Student: The target is a beta-lactamase-inhibitor-like PepSY-like domain-containing protein from Bacteroidota, possibly just one domain of it: MKKISLIILLGVSTALTFSSFKTTIVKTSQHRRIEEVEYDTINFESTIVSGVKLGGPYGALLEKLGSPDSVRKEETPDAQNSDHFEIYLYGKDSFYVMDEIVSGFELKSTKFQLDNLGGLKVGDPIAKVKKMFPKSYKFRDIDEFNPSWITISVQFGSSDSFLEIYCENSKIKSITTVTDDEEEEE

The starting design is a nanobody: QVQLVETGGGLVQPGGSLRLSCTASGFTFSSYAMNWVRQAPGKGLEWLSGISAPLGDTYYADSVKGRFTISRDNAKNTLYLQMNSLQPDDTAVYFCAKHKGIGGVRPHFGSRFPYWGQGTQVTVSS

This is the structural model for those sequences.
């Protein structure tokens, strides 16, 4: 059983000063892995973006998508020995490369699609997401102040990584791979 | 250990301006999306603005778009919120929040912001 992160514990201990505030937070966001929450799952290495496979060699970006607008080298924020990754930029869209492997993406334009997920892409109606991912849709996060802002999280296997489908006004605005930080004190 | 400290709040007249700062420590600041949220008296937490990492794309809630500007200085591990044309409805405790992990700068509060500071009070009153 994984321990709650130190920051969550500190937030709880300071809740005496912010009791109503912490209670609101706990009700809406404290449990990232709620026991009753069940997401739909997809396979990471079967996820293909316009011919580019997650977990595949980065050369597929050049072969399938052509030359990026730029490539940026960034430092990883974890304690692993991996000390950098690269971001391949295609307009508003980006692909992450770590150790020469396509490790993630952020899709914000209509240019690219998720081949093995019925061609899912930015601009598609949220109804398509509901049909494909009914469990994830059931547990969608709806912004309290802007109810047209809806996030649907689809889990990669049993990992801490997710396909995050963000919708505004019932249409997909972005599709992003996200990886939650590893909890401390395991 | 993640720590976020907000400063720069205070009392200001309607139409006035304030600049909030958030000093971060305990993580590689430049690698994480950062956000501003607020809680007005008797209300829930409202997401206001976010800035992605490492690309620095900015996002705003409709309620503050055009009046507030988010920025960051990665060399100083500091996040800023420039607030202009302040109105009484902007009275709240303002918090900065770190995104849970790499990726994702969604104007979606709660599930993605497990780390945030003590807050700074902004009061807009004549």
């Amino acid at each position: 059983m994984k321990k709650i992160s130190l920051i969550i514990l500190l937030g709880v201990s300071t809740a005496l000063t912010f009791s109503s505030f912490k209670t609101t937070i706990v009700k809406t966001s404290q449990h990232r892995r709620i026991e009753e929450v069940e997401y739909d799952t997809i396979n990471f290495e079967s996820t293909i973006v316009s011919g580019v496979k997650l977990g595949g060699p980065y050369g597929a970006l050049l072969e399938k998508l052509g030359s990026p607008d730029s490539v940026r080298k960034e430092e990883t924020p974890d304690a692993q020995n991996s000390d950098h990754f690269e971001i391949y930029l295609y307009g508003k869209d980006s692909f992450y490369v770590m150790d020469e492997i396509v490790s993630g993406f952020e899709l914000k334009s209509t240019k690219f699609q998720l081949d093995n997920l019925g061609g899912l892409k930015v601009g598609d109606p949220i109804a398509k997401v509901k049909k494909m991912f009914p469990k994830s849709y059931k547990f969608r996060d709806i912004d309290e102040f802007n109810p047209s802002w809806i996030t649907i999280s689809v889990q990669f296997g049993s990992s801490d990584s997710f396909l995050e489908i963000y919708c505004e006004n019932s249409k997909i605005k972005s599709i992003t791979t996200v990886t939650d930080d590893e909890e401390e004190e395991e | 250990q993640v720590q976020l400290v907000e400063t720069g709040g205070g009392l200001v007249q309607p139409g006035g301006s304030l600049r909030l700062s958030c000093t971060a420590s305990g993580f590689t600041f430049s690698s994480y999306a950062m956000n501003w949220v607020r809680q007005a008296p008797g209300k829930g937490l409202e997401w206001l603005s976010g800035i992605s990492a490492p690309l620095g794309d900015t996002y705003y809630a409709d309620s503050v778009k055009g009046r507030f500007t988010i920025s960051r200085d990665n060399a100083k591990n500091t996040l800023y919120l420039q607030m202009n044309s302040l109105q009484p409805d902007d009275t709240a405790v303002y918090f900065c929040a770190k995104h849970k992990g790499i990726g994702g700068v969604r104007p979606h509060f709660g599930s993605r912001f497990p780390y945030w500071g003590q807050g700074t009070q902004v009061t807009v009153s004549s």

How does it sit on the target?

Tutor: Every structure and outcome here is predicted, with no binding measurements involved. Numbering runs sequentially along each chain, not by an antibody scheme.

The nanobody covers a set of strands and their acidic neighbouring loops. In its CDR3, Arg106 and Arg112 form salt bridges with target Glu164, Arg112 also pairs with target Asp180, and Lys98 pairs with target Asp181. CDR1 lies against target Pro77 and Asp181, while CDR2 covers target Ile87 and Leu89. Framework Trp47 joins CDR3's Pro107 against target Trp149. This design is our initial parent, and a mutant replaces the parent only by outranking it.

Student: What happens with Tyr32 to Phe, in CDR1?

Tutor: Tyr32 rests against target Asp181 and hydrogen-bonds to it. The mutant ranks lower than the parent, and its position on the target is uncertain. Phe keeps the ring but lacks the hydroxyl, so the lost hydrogen bond is the likely cost.

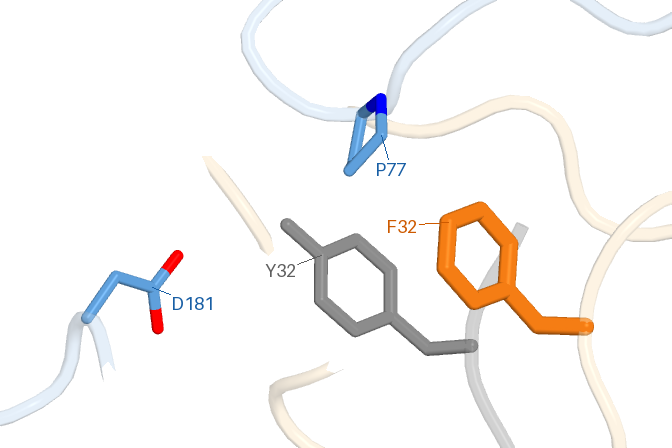
Tyr32 to Phe near target Pro77 and Asp181, with the old side chain in gray, the new one in orange and target residues in blue. Here and below, any dashes link polar atoms that lie close in one sampled model; some don't hold up in repeat predictions, and the text doesn't count them.

Student: And Gly110 to Ile, in CDR3?

Tutor: Gly110 only grazes target Ser29. With Ile, the design is expected to be a weaker binder, and no reliable pose emerges. A branched side chain may crowd the loop or forbid a backbone shape that glycine allows.

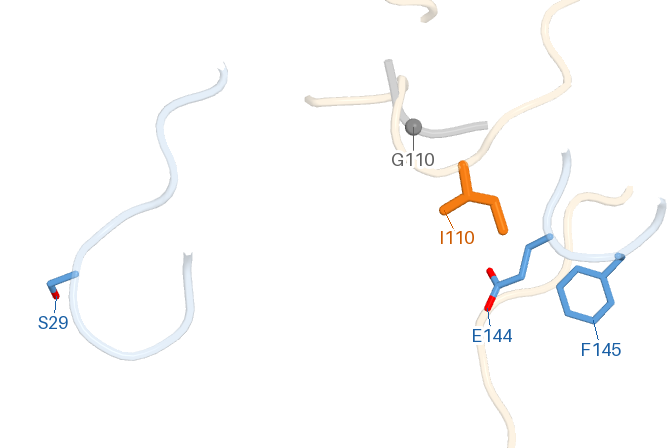
Gly110 to Ile, with target Ser29, Glu144 and Phe145.

Student: What about Tyr59 to Gln together with Ile102 to Val?

Tutor: Tyr59 in CDR2 hydrogen-bonds to target Lys108, and Ile102 in CDR3 bonds backbone to backbone with target Thr179. This mutant is less likely to bind, by the model, and cannot be placed with confidence. Gln might miss the lysine, or Val might pack less fully, but the effects cannot be separated.

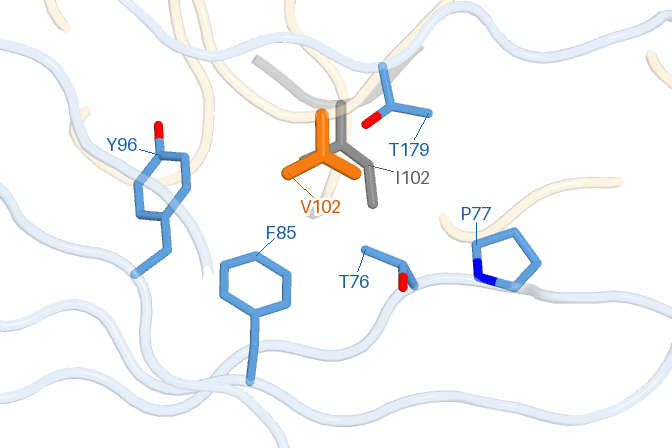
Ile102 to Val, with target Pro77, Phe85, Tyr96 and Thr179.

Student: How does Ser111 to Phe fare?

Tutor: Ser111, in CDR3, has only a light contact with target Asp141. The modelled interaction gets weaker, with no dependable pose. A large nonpolar ring probably suits this spot beside a carboxylate less well than a small hydroxyl does.

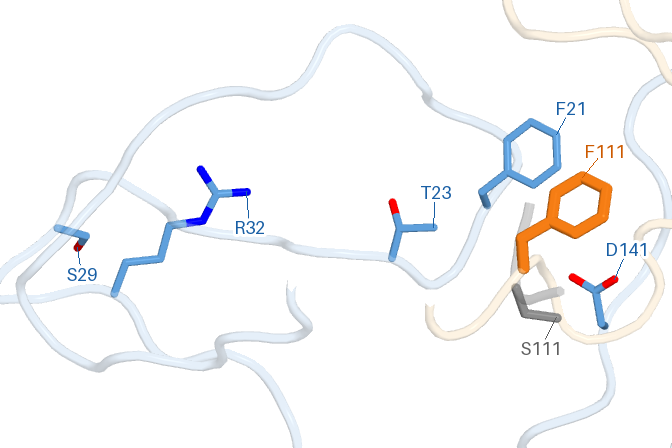
Ser111 to Phe, with target Phe21, Ser29, Arg32 and Asp141.

Student: And Phe109 to Lys, in the same loop?

Tutor: Phe109 brushes target Asp141 and Asp143. The mutant ranks far lower, and its placement is unresolved. Those faint contacts don't explain so large a drop, though the ring may help support the loop's shape.

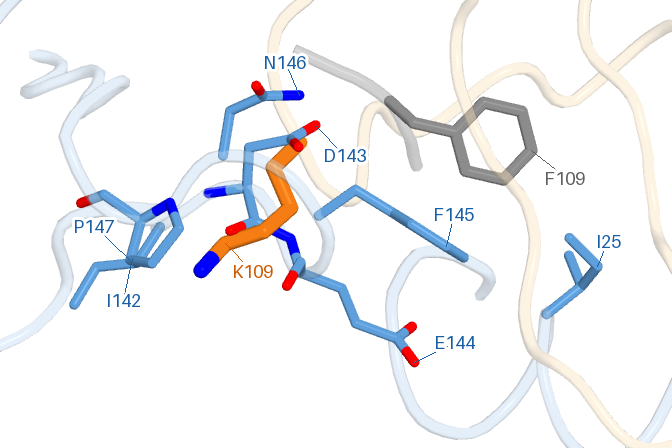
Phe109 to Lys, laid onto the parent's pose near target Asp143, Glu144 and Phe145.

Student: What does Tyr115 to Leu do?

Tutor: Tyr115, at the end of CDR3, has no consistent contact with the target. The Leu version is predicted to bind more weakly and has no trustworthy pose. Any explanation is indirect, perhaps poorer packing at the loop's base.

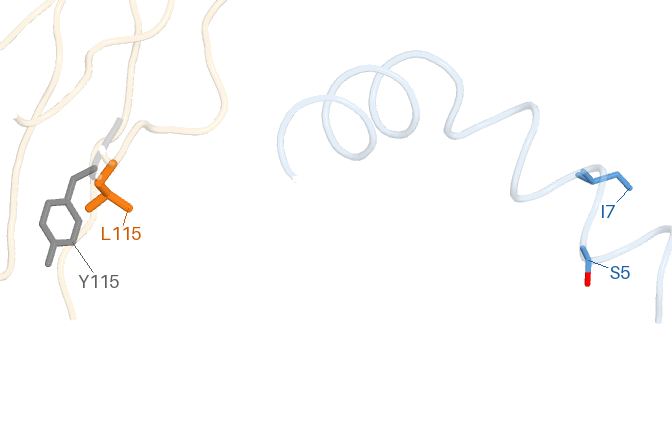
Tyr115 to Leu, with target Ser5 and Ile7.

Student: What about Lys100 to Asp?

Tutor: Lys100, in CDR3, lies against target Asp180. This mutant ranks lower. Its contacts are uncertain, but putting a negative charge beside target Asp180 and Asp181 would plausibly cause repulsion.

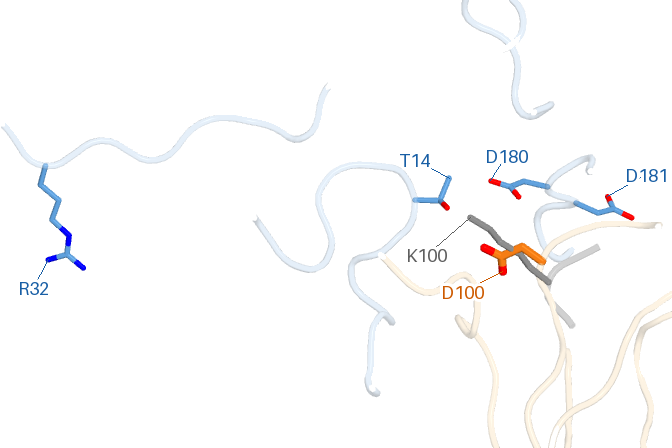
Lys100 to Asp, with target Asp180 and Asp181.

Student: And His108 to Gly?

Tutor: His108, also in CDR3, hydrogen-bonds to target Asp141 and packs against both it and target Thr151. The mutant is predicted to bind more tightly and becomes the parent.

Gly108 only skims target Asp143 and Trp149. The nanobody shifts, its Gly104 backbone gains a hydrogen bond to target Glu106, and its Trp116 leaves target Lys22. Removing the side chain may let the loop settle better, outweighing the contacts given up.

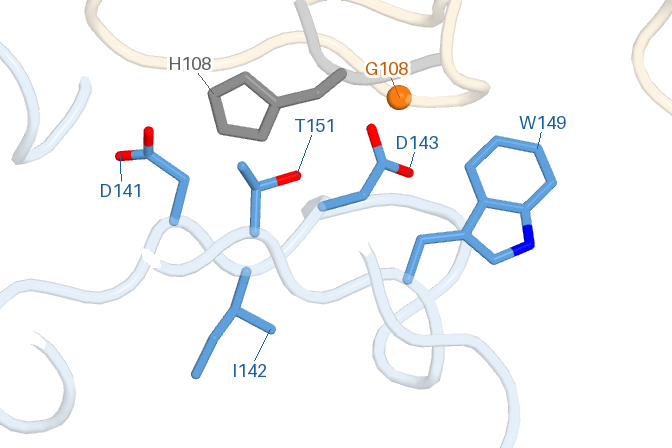
His108 to Gly, with target Asp141, Asp143, Trp149 and Thr151.

Student: What does Tyr32 to Phe do in this parent?

Tutor: Tyr32 still packs against target Asp181 and hydrogen-bonds to it. Again the modelled interaction gets weaker. Phe32 makes no lasting target contact, the pose moves, and binder Gly104 loses its bond to target Glu106. The same result in both backgrounds suggests that the hydroxyl matters.

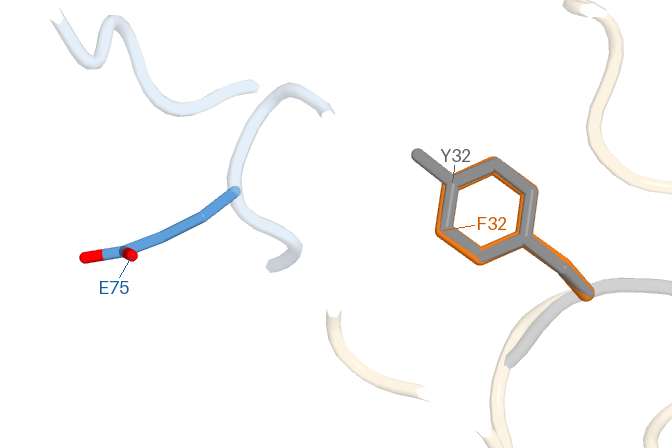
Tyr32 to Phe near target Glu75, with the parent laid onto the mutant's pose.

Student: What about Gly103 to Arg with Ser111 to Gly?

Tutor: In CDR3, Gly103 lightly touches target Tyr96 and Glu106, while the Ser111 backbone now hydrogen-bonds to target Asp141. The pair is expected to give a much weaker binder, with no clear pose. Crowding from Arg or extra flexibility from Gly could be responsible, and this mutant cannot distinguish them.

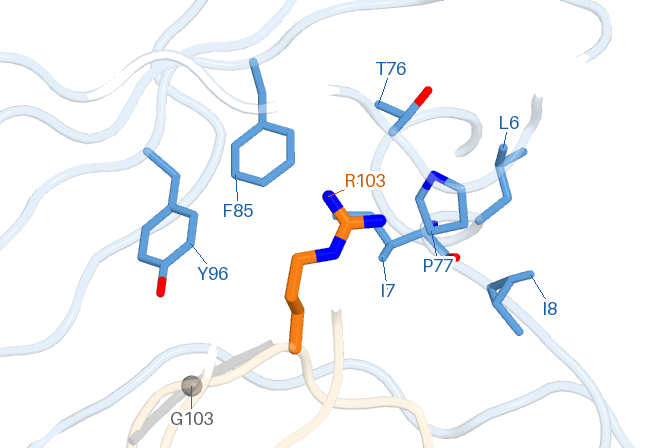
Gly103 to Arg, laid onto the parent's pose near target Pro77, Phe85 and Tyr96.

Student: And Gly103 to Arg alone?

Tutor: The same glycine beside target Tyr96 and Glu106 is replaced, but binder Ser111 stays. This also ranks far lower and lacks a reliable pose, so Arg103 is enough to cause a large drop. There is probably too little room for it, despite the nearby acid. The effect of Ser111 to Gly remains unknown.

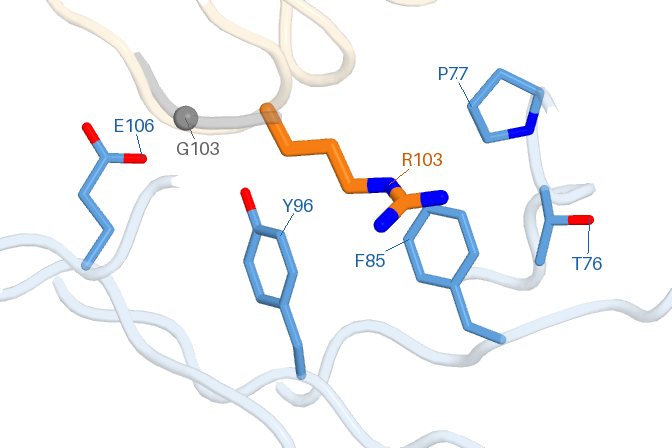
Gly103 to Arg, with target Phe85, Tyr96 and Glu106.

Student: How about Pro107 to Gly?

Tutor: In this parent, Pro107 sits against target Trp149 and Tyr166. By the model, the mutant is far less likely to bind, and its arrangement is uncertain. Proline both stiffens a loop and offers a nonpolar face to aromatic rings, and glycine probably sacrifices both benefits.

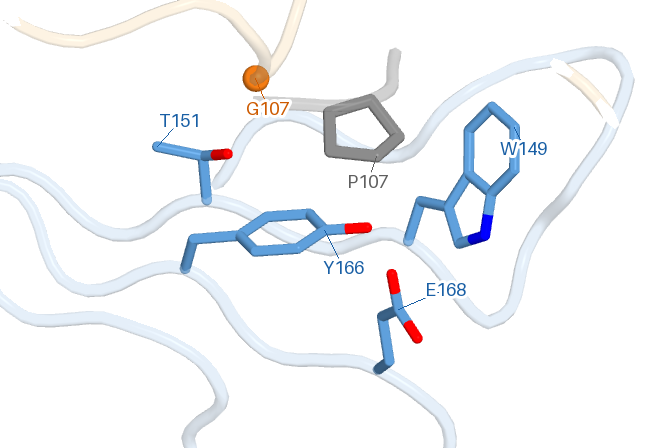
Pro107 to Gly, laid onto the parent's pose beside target Trp149 and Tyr166.

Student: What happens with Pro54 to Phe, in CDR2?

Tutor: Pro54 rests on target Glu74 and Ile87, and its backbone hydrogen-bonds to target Arg72. The mutant is expected to be a stronger binder, so Phe54 joins Gly108 in the parent.

The ring keeps that packing and reaches target Phe85, although the backbone bond goes. As the pose shifts, binder Thr28 gains hydrogen bonds to target Asp78 and binder Ser30 bonds to target Glu75, while binder Gly104 loses its bond to target Glu106. Fuller coverage of the hydrophobic patch is a likely reason for the gain.

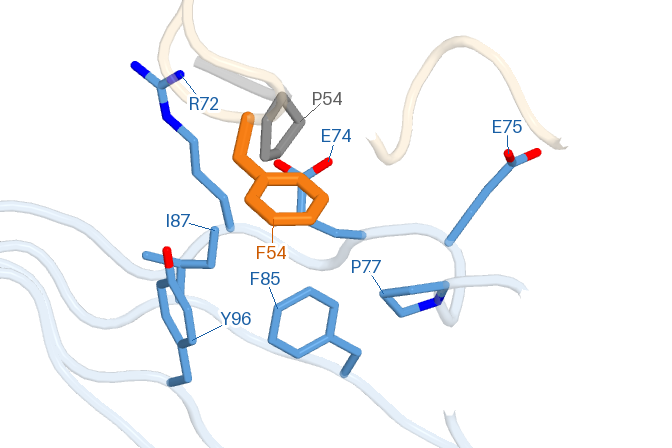
Pro54 to Phe, with target Arg72, Glu74, Phe85 and Ile87.

Student: And Gly108 to Tyr?

Tutor: Gly108 makes only glancing contact with target Asp143 and Trp149. With Tyr, the design is predicted to bind much more weakly, and no convincing pose appears. Gly has outranked both His and Tyr here, suggesting that the loop needs either space or glycine's backbone freedom.

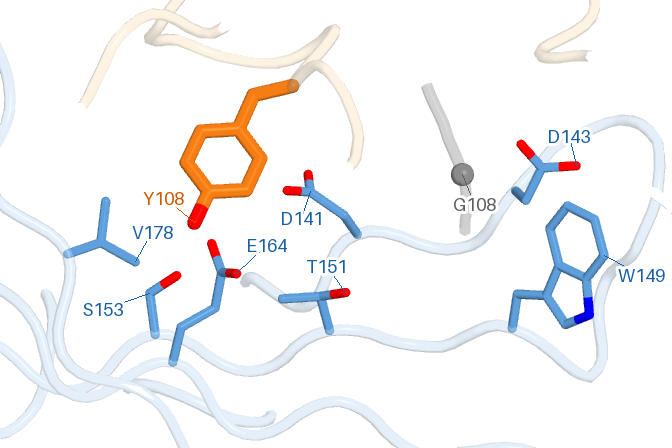
Gly108 to Tyr, laid onto the parent's pose near target Asp141, Asp143, Trp149 and Thr151.

Student: What about Tyr59 to Arg with Gly101 to Leu?

Tutor: Tyr59 hydrogen-bonds to target Lys108, and Gly101 in CDR3 just reaches target Thr179, Asp180 and Asp181. The modelled interaction gets much weaker.

Arg59 forms a salt bridge with target Glu168, and Leu101 packs against target Val178, Thr179 and Asp180. However, the nanobody moves, and its Thr28 and Ser30 lose their hydrogen bonds. Leu may cover an acid without balancing its charge, or Arg may sit poorly near target Lys108. Neither mutation can be blamed alone.

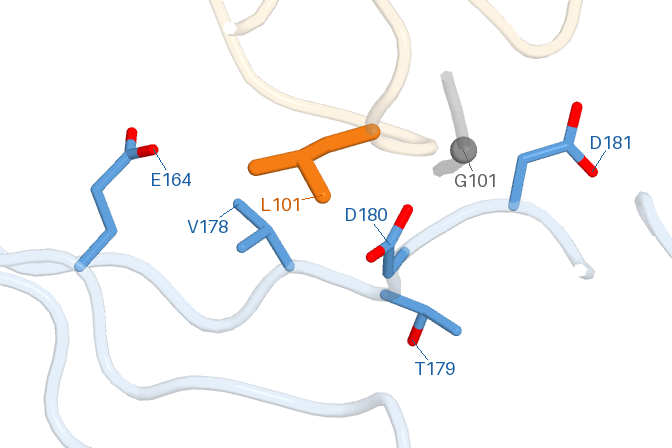
Gly101 to Leu, with target Glu164, Val178, Thr179 and Asp180.

Student: How does Phe27 to Arg fare?

Tutor: Phe27, in CDR1, scarcely meets target Asp78. The mutant ranks far lower. Arg27 only brushes target Lys3 and Asp78, forming no salt bridge. The pose changes, costing the side-chain hydrogen bonds from binder Thr28 and Ser30 to target Asp78 and Glu75. Phe27 may be bracing CDR1 from within.

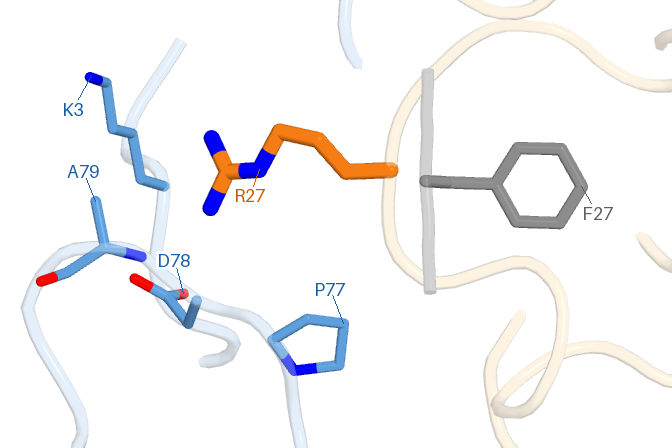
Phe27 to Arg, with target Lys3, Pro77 and Asp78.

Student: And Gly101 to Arg with Phe113 to Thr?

Tutor: Gly101 lightly contacts target Thr179, Asp180 and Asp181, while Phe113, also in CDR3, has no regular target partner. This mutant is predicted to bind far more tightly and becomes the parent.

Arg101 forms salt bridges with target Glu164 and Asp180, hydrogen-bonds to target Ser153 and lies against target Val178. Thr113 has no persistent target contact. In the shifted pose, binder Leu45 packs against target Phe21 and Phe145, and binder Thr28 against target Pro77, while binder Thr28 and Ser30 lose their hydrogen bonds. A long, positive side chain between acids is a plausible explanation, but Thr113 could contribute through loop shape, so the gain belongs to the pair.

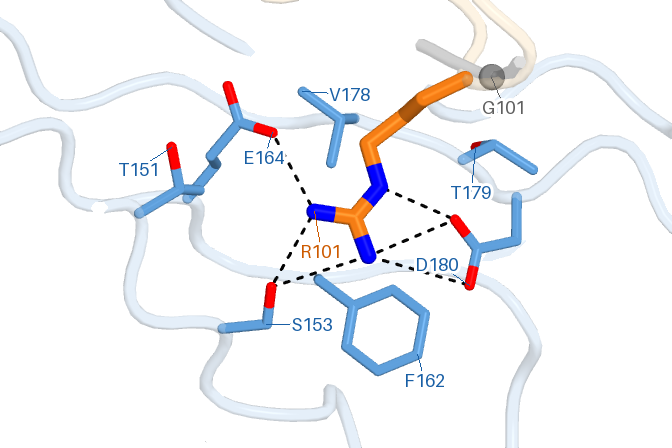
Gly101 to Arg among target Ser153, Glu164, Val178 and Asp180, with the parent laid onto the mutant's pose.

Student: Which design is best overall?

Tutor: The one carrying Pro54 to Phe, Gly101 to Arg, His108 to Gly and Phe113 to Thr. It ranks far higher than the start, and its interface is confidently predicted.

Its sequence is: QVQLVETGGGLVQPGGSLRLSCTASGFTFSSYAMNWVRQAPGKGLEWLSGISAFLGDTYYADSVKGRFTISRDNAKNTLYLQMNSLQPDDTAVYFCAKHKRIGGVRPGFGSRTPYWGQGTQVTVSS

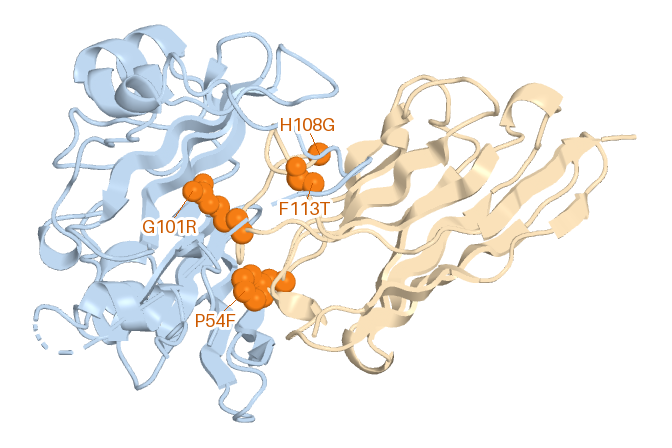
The whole final complex, with the target pale blue, the binder pale orange and side chains that differ from the start as orange spheres.

Student: So what does this target want from a binder?

Tutor: The predictions favor positive side chains placed to reach target Glu164 and Asp180, a role filled by binder Arg101, Arg106 and Arg112. They also favor a tyrosine at binder position 32, offering its hydroxyl to target Asp181.

Around these, they favor nonpolar packing. Binder Phe54 and Leu55 cover the patch formed by target Phe85, Ile87, Leu89 and Tyr96. Binder Pro107 meets target Trp149 and Tyr166, and framework Leu45 and Trp47 meet target Phe145. CDR3 also lies close enough for backbone hydrogen bonds, from its Ile102 to target Thr179 and from its residues 109 to 111 to target Asp141, Asp143 and Glu144.

That close fit appears to need glycine at binder positions 103, 108 and 110, and a small residue at 111. The predictions argue against bulk at those sites, an acid at binder position 100, and the loss of binder Phe27, Phe109 or Tyr115, which may support the loops. Even on this acidic surface, they favor added positive charge only where it appears to have room and a partner within reach.